The surface this binder covers on bacterial translation initiation factor IF-3 is a long one, made of exposed strands, neighbouring loops and a tyrosine-rich helix. The binder is a 67-residue miniprotein with two helices.

The target: MEGGNHKVEKFTKGPRVNERITAAKVQLIDETGKNVGVIETFKALNMSRVKGLDLMQVSEREVPVCRIVDYSKYRYMKAKKNKGPKHVSTLKEIRFRPHTDDHDIEVKVGKAKKFLSMGDKVKVTIFFRGRENAFKTEGYKQMEKIKEILADVAKSESPPQLFGKRLIALFVKNK

The starting design: SEEDEDKRGFELLKADVVETFEKNIENLKIMFASIAKEGEPTAEETRDFKAHVAENEQLIEDVRAAQ

The two are predicted to dock like this:
Amino acid sequence: MEGGNHKVEKFTKGPRVNERITAAKVQLIDETGKNVGVIETFKALNMSRVKGLDLMQVSEREVPVCRIVDYSKYRYMKAKKNKGPKHVSTLKEIRFRPHTDDHDIEVKVGKAKKFLSMGDKVKVTIFFRGRENAFKTEGYKQMEKIKEILADVAKSESPPQLFGKRLIALFVKNK
Amino acid sequence: SEEDEDKRGFELLKADVVETFEKNIENLKIMFASIAKEGEPTAEETRDFKAHVAENEQLIEDVRAAQ
Repeated sequence: MEGGNHKVEKFTKGPRVNERITAAKVQLIDETGKNVGVIETFKALNMSRVKGLDLMQVSEREVPVCRIVDYSKYRYMKAKKNKGPKHVSTLKEIRFRPHTDDHDIEVKVGKAKKFLSMGDKVKVTIFFRGRENAFKTEGYKQMEKIKEILADVAKSESPPQLFGKRLIALFVKNK
Repeated sequence: SEEDEDKRGFELLKADVVETFEKNIENLKIMFASIAKEGEPTAEETRDFKAHVAENEQLIEDVRAAQ
């Protein structure tokens, strides 16, 4: 039986941290608590390193959930209270097709930016025609383009979600 | 007491991560309710909604089980 005390400031017998994470991909939660989605572990590590934070594994599945966090801060935090409902922002919807041209995208994204500036959430919906996988790929590419155009004023709260022939993402104003 | 602080910190971290997935379930419900306002959801839309919720519920269970 080991007689020495191996306790250090880091978690020596707790969760996997940083390079101790052996999975190839992780379900990433960023430092703000936002769900980034499944990404390659090396990319998640780079994101944490750029911010001077740790990547911590908090589940044990093949694609484990990992959080970017300043863990020393968490050790001394009290449990958070639920803030409860504050005010209800409205939900505005902007609709696209997979092949919406760049001019129409600019017009609709302009409307989205206006709604966001007013404090509303914006639902971006891409409707697919037909049943071919090529339209879904095009829709995801278009959603990424929209996210990039909106990046200066908004962030999506989660990866886009597919419901049948609708690809949907929710956007909220940046702080 | 240091070990107790480590355990408490990890439990707080897990709770925050669980909250992230719980919020995603709420957002999924908002998205699906928006679809339902336009008419009865299709079988595919309903199936995808249920699958997305179940995936988040599984992730919550996995996080809660971590030690």

Every structure and outcome here is computed, and none is measured. Three-letter residue names refer to the target unless marked as the binder's, and mutations are always in the binder.

## Trial 1

We begin with valine 17 to asparagine, isoleucine 35 to leucine, aspartate 48 to tyrosine and leucine 59 to glutamate. The valine rests on Val58 and Arg67, the isoleucine on Phe163, Arg166 and Ile168. The aspartate meets Phe163 and the Gly164 backbone, while the leucine grazes Gln27 and Val65.

Predicted binding is sharply reduced, with no reliable placement of the binder. Putting polar groups against target valines may be costly, but these mutations cannot be separated.

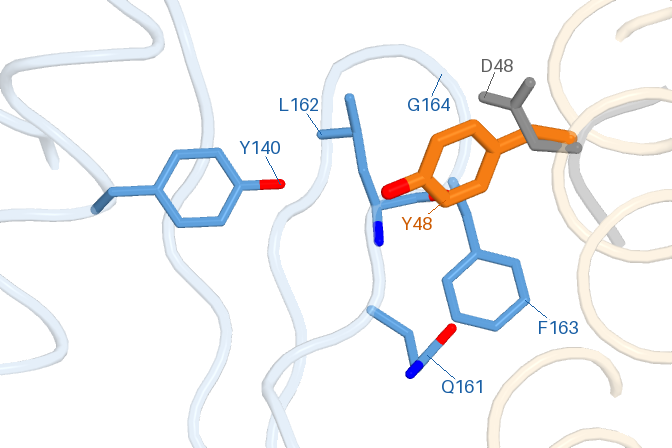
Aspartate 48 to tyrosine, overlaid on the earlier pose near Phe163 and Gly164, with the old side chain gray, the new one orange and target residues blue. Throughout, dashed lines are the polar contacts of just the one model drawn; some don't hold up in repeat predictions, and the text doesn't count them.

## Trial 2

Next is glutamate 45 to tyrosine, in the second helix. The glutamate lies against Phe163 and forms a salt bridge with Arg166.

This mutation is predicted to stabilize the complex, and it joins the running best. The tyrosine settles against Gln161, while the binder's Glu26 and Asn27 gain bonds to Lys121. The ring's broad surface and these adjustments may outweigh the lost salt bridge.

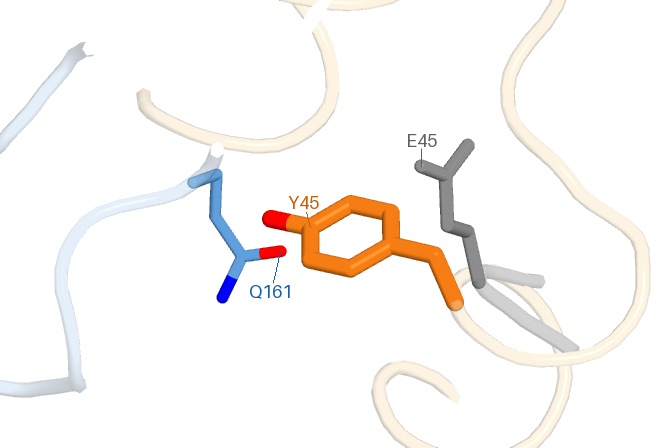
Glutamate 45 to tyrosine beside Gln161, with the old binder overlaid on the new pose.

## Trial 3

Now take leucine 13 to tyrosine, valine 17 to alanine, glutamate 19 to glutamine and alanine 66 to serine. The leucine nestles among Met56, Val58, Arg67, Val69 and Tyr74, and the valine touches Ile29, Val58 and Arg67. The other two only skim the target.

Predicted binding falls steeply, and the pose becomes uncertain. Plausibly, tyrosine crowds this largely hydrophobic patch while alanine underfills it.

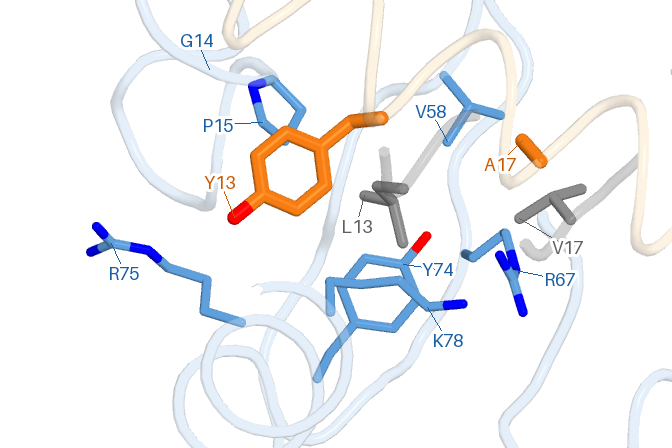
Leucine 13 to tyrosine and valine 17 to alanine, near Val58, Arg67 and Tyr74.

## Trial 4

We pair valine 17 to tryptophan, on that same patch, with glutamate 38 to lysine, where the glutamate bridges to Arg166.

The pair is predicted to destabilize the complex severely, leaving no trustworthy pose. Tryptophan may be too bulky, and lysine may repel Arg166.

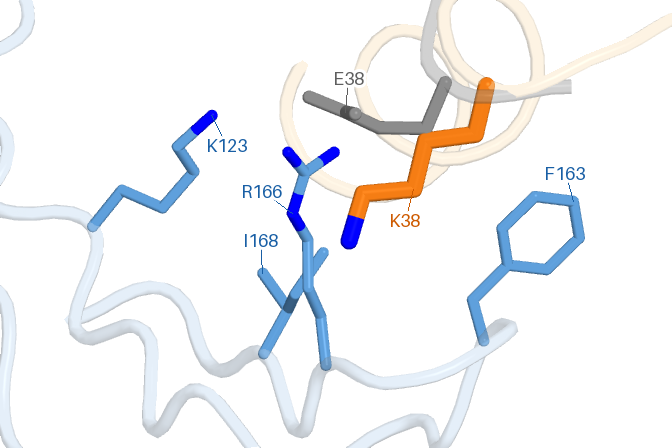
Glutamate 38 to lysine, overlaid on the earlier pose near Lys123 and Arg166.

## Trial 5

Here we try aspartate 16 to tryptophan and glutamate 26 to tryptophan. The aspartate pairs with Arg67 and Lys175 and hydrogen-bonds to Tyr74. The glutamate pairs with Lys121.

Predicted binding is greatly reduced, without a dependable pose. Large neutral rings cannot make salt bridges, which probably matters beside these positive residues.

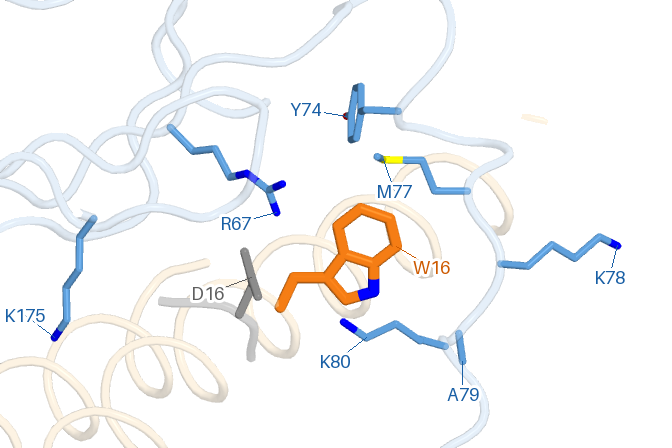
Aspartate 16 to tryptophan, near Arg67, Tyr74 and Lys175.

## Trial 6

Consider arginine 8 to glutamine. The arginine hydrogen-bonds to the Met77 backbone.

Predicted binding is essentially unchanged, so arginine stays. Glutamine merely brushes Lys78, suggesting that the original bond is dispensable.

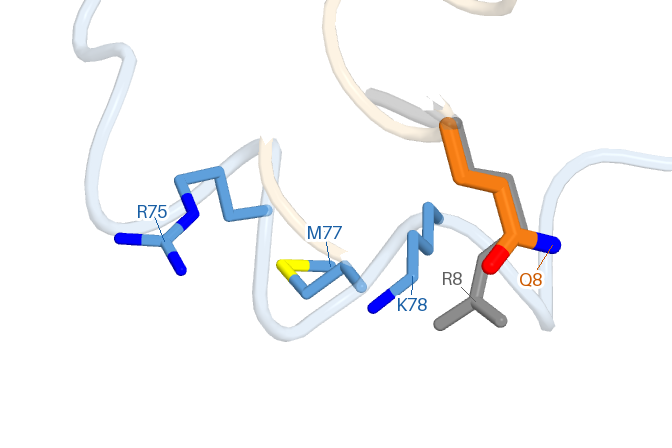
Arginine 8 to glutamine, near Met77 and Lys78.

## Trial 7

We combine glycine 9 to alanine with asparagine 24 to serine. The glycine scarcely reaches Tyr71, Tyr74 and Arg75, and the asparagine only grazes Asn35 and Glu157.

Predicted binding is improved, and both mutations carry forward. Alanine now sits against those same helix residues, and serine hydrogen-bonds to Glu157. The added methyl probably fills a gap, and alanine suits helices better than glycine, though either mutation could supply the gain.

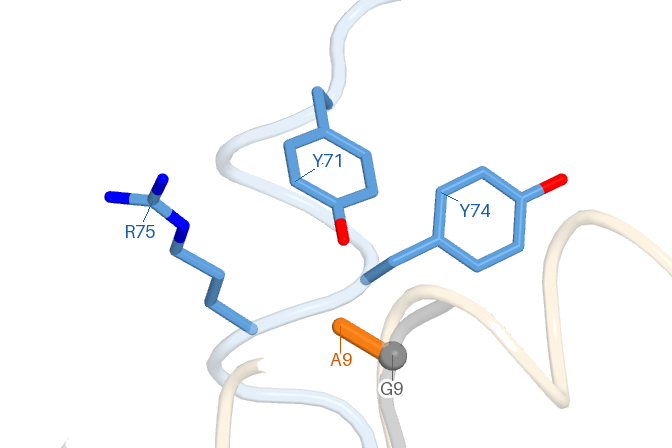
Glycine 9 to alanine, facing Tyr71, Tyr74 and Arg75.

## Trial 8

On the second helix, we try aspartate 62 to asparagine. The aspartate forms a salt bridge with Arg61.

Predicted binding holds about steady, and we keep aspartate. Asparagine hydrogen-bonds to the same arginine, so charge seems optional here.

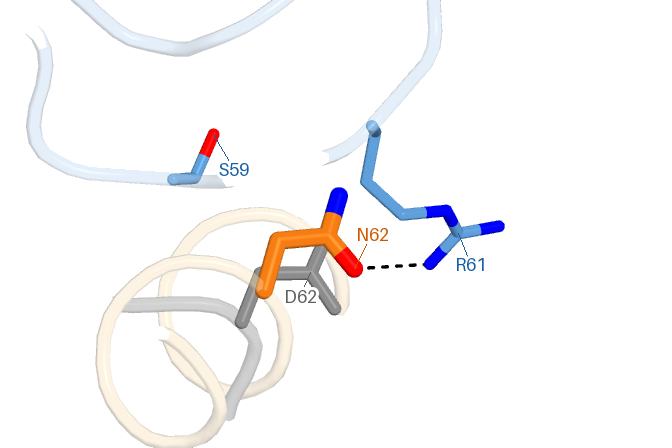
Aspartate 62 to asparagine, near Ser59 and Arg61.

## Trial 9

Now come arginine 8 to lysine and isoleucine 35 to methionine. The arginine bonds to the Met77 backbone, and the isoleucine now leans on Gln161.

Together they are predicted to destabilize the complex. Methionine reaches further, adding Phe163 and Ile168, but lysine finds no lasting partner, and the binder's Asn27 loses its bond to Glu157. Extra contact at one position need not help the whole.

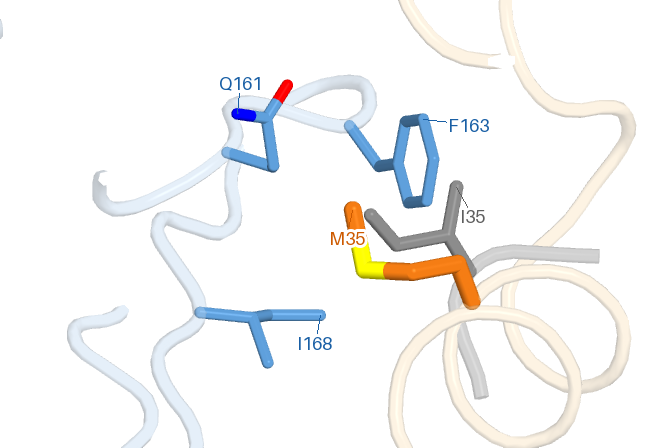
Isoleucine 35 to methionine, near Gln161, Phe163 and Ile168.

## Trial 10

Arginine 8 to tyrosine again replaces the Met77 backbone's partner.

Predicted binding is reduced. The ring lies against Lys78, while the binder's Leu13 loses touch with Arg67. Since glutamine gave up the same backbone bond harmlessly, the ring may be disturbing nearby packing.

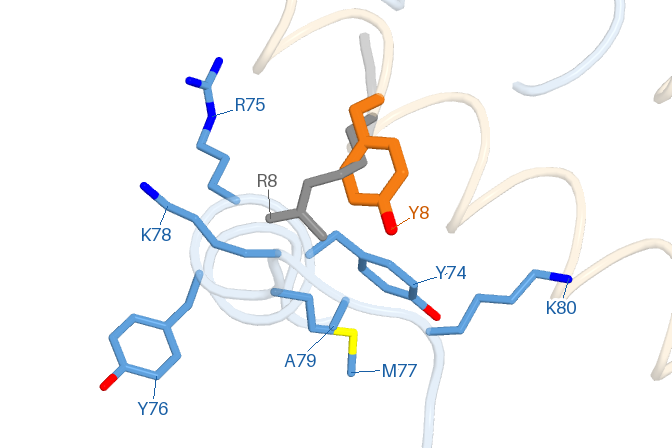
Arginine 8 to tyrosine, near Met77 and Lys78.

## Trial 11

This trial combines phenylalanine 21 to leucine, serine 34 to asparagine, glutamate 38 to tyrosine and tyrosine 45 to threonine. The phenylalanine covers Ile29 and Val65, the serine bonds to Lys123, the glutamate bridges Lys123 and Arg166, and the tyrosine touches Gln161.

The set is predicted to destabilize the complex. The pose shifts, leucine retains only Ile29, and the other new side chains make no persistent contact. Losing several anchors together probably explains it.

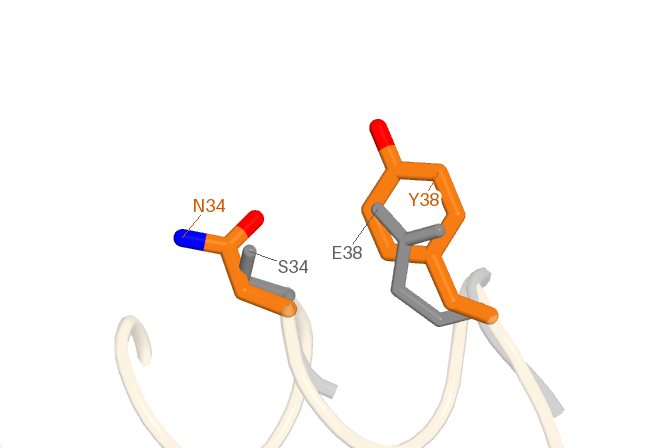
Glutamate 38 to tyrosine and serine 34 to asparagine, with the old binder overlaid on the new pose and no target residue close enough to draw.

## Trial 12

We try aspartate 6 to asparagine, leucine 13 to lysine, glutamate 40 to aspartate and glutamate 55 to alanine. The aspartate engages Tyr71 and Arg75, the leucine fills the patch around Val58, and both glutamates hardly reach the target.

Predicted binding drops heavily, and no convincing pose emerges. Burying lysine's charge beside Arg67 is the likeliest culprit, though it is not tested alone.

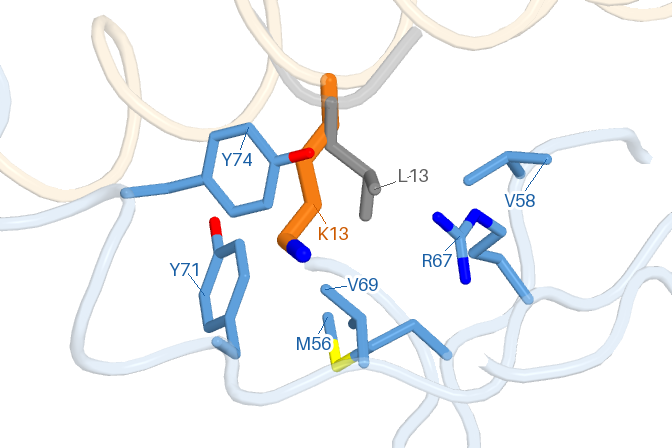
Leucine 13 to lysine, overlaid on the earlier pose among Met56, Val58, Arg67 and Val69.

## Trial 13

At the binder's tail comes alanine 66 to isoleucine. The alanine just skims Val58 and Ser59.

Predicted binding is about the same, so alanine remains. Isoleucine lies against both residues and Glu60, but contact at this edge apparently adds little.

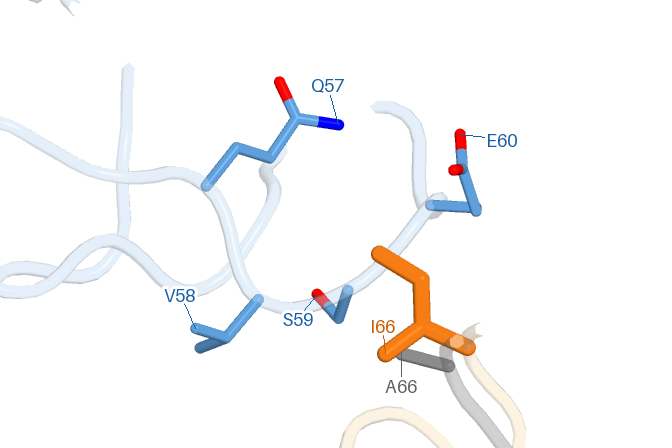
Alanine 66 to isoleucine, beside Val58, Ser59 and Glu60.

## Trial 14

Next is aspartate 6 to glutamate. The aspartate has a backbone hydrogen bond with Tyr71 and a salt bridge with Arg75.

Predicted binding is effectively unchanged, and aspartate stays. Glutamate engages both partners, so either length of acid seems to fit.

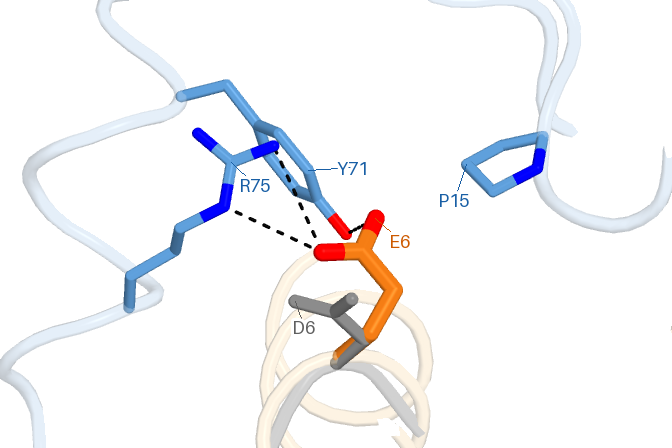
Aspartate 6 to glutamate, near Tyr71 and Arg75.

## Trial 15

We pair valine 17 to leucine with glutamate 26 to arginine. The valine contacts Ile29, Val58 and Arg67, and the glutamate bridges to Lys121.

Predicted binding is reduced. Leucine keeps valine's partners, although the binder's Phe21 loses Val65, and arginine holds on to nothing. Either the extra bulk or the charge reversal could be responsible.

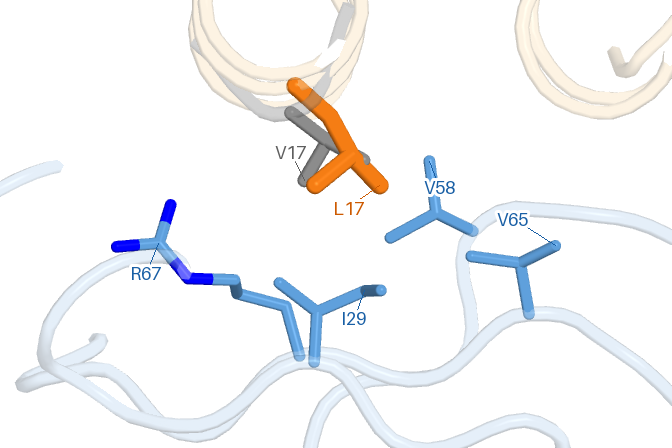
Valine 17 to leucine, among Ile29, Val58, Val65 and Arg67.

## Trial 16

Now take arginine 8 to glutamine, leucine 13 to isoleucine, leucine 28 to asparagine and isoleucine 30 to glutamine. The arginine bonds to the Met77 backbone, and leucine 13 occupies the Val58 patch. Leucine 28 has no regular partner, while the isoleucine touches Leu91, Lys121 and Leu170.

The combination is predicted to stabilize the complex and becomes the running best. The binder's Gln8 bonds to the Tyr74 and Met77 backbones, its Ile13 keeps leucine's partners, and its Gln30 bonds to Lys121. Its Asn28 stays unengaged, while its Glu5 gains a salt bridge with Arg75. The new polar bonds may help, but glutamine 8 alone was neutral earlier, and no single mutation can claim the gain.

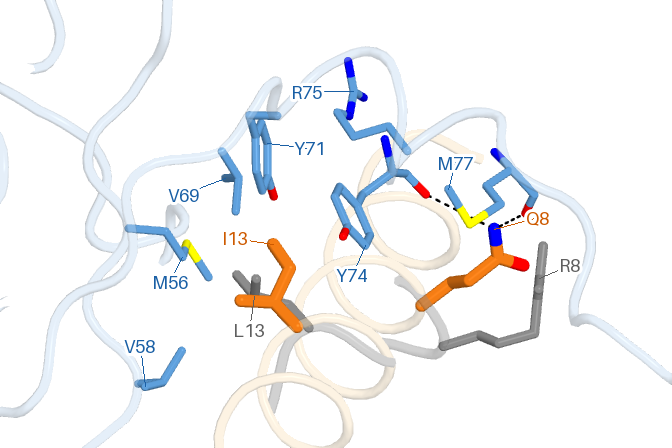
Leucine 13 to isoleucine and arginine 8 to glutamine, near Val58, Tyr74 and Met77.

## Trial 17

We combine glutamine 8 to glutamate, alanine 9 to glycine, glutamate 38 to histidine and glutamate 55 to glutamine. Positions 8 and 9 hold the target's helix around Tyr74, glutamate 38 bridges Lys123 and Arg166 near Glu93, and glutamate 55 grazes Gln27.

Predicted binding is reduced. Glutamate 8 cannot donate glutamine's hydrogen bonds, glycine loses most of alanine's contact, and histidine touches Phe163 and Arg166 without salt bridges. Position 55 still only grazes Gln27. The losses probably add up.

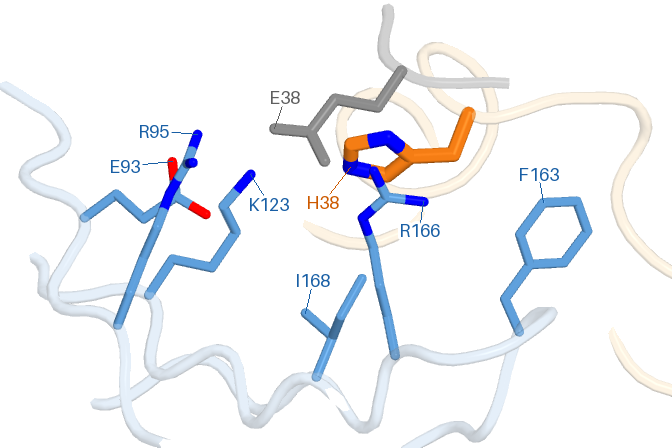
Glutamate 38 to histidine, near Glu93, Lys123, Phe163 and Arg166.

## What this target wants

The best design comes from trial 16 and keeps the mutations of trials 2 and 7. Its predicted binding is greatly improved over the start, with a confidently modelled interface.

Its sequence: SEEDEDKQAFELIKADVVETFEKSIENNKQMFASIAKEGEPTAEYTRDFKAHVAENEQLIEDVRAAQ

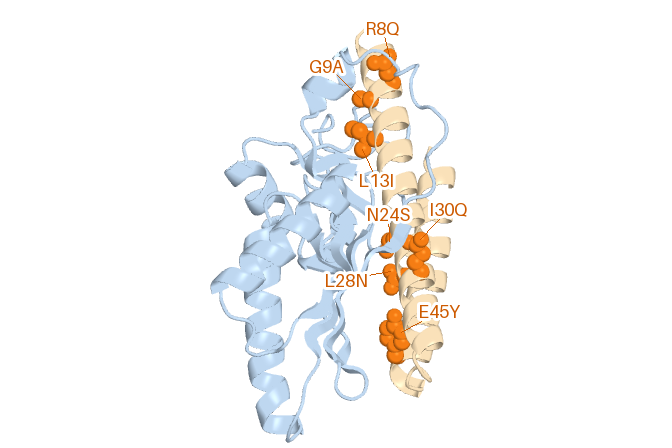
The whole final complex, with the target pale blue, the binder pale orange and side chains that differ from the start as orange spheres.

The predictions favor a compact hydrophobic centre on the binder: isoleucine or leucine at 13, valine at 17 and phenylalanine at 21, covering the target's Val58, Ile29 and their neighbours. They also favor alanine at 9 against Tyr71 and Tyr74, and tyrosine at 45 against Gln161.

Around that centre, they favor acids at binder positions 16, 26 and 38, facing the target's arginines and lysines, with hydrogen-bonding side chains at 8, 24 and 30. Positions 6, 62 and 66 tolerate the changes tried.

They disfavor an aromatic ring at 8, charge or rings at 13, replacing the valine at 17, and removing those acids. Apart from the ring at 8, these warnings rest on combined mutations, so each is an inference.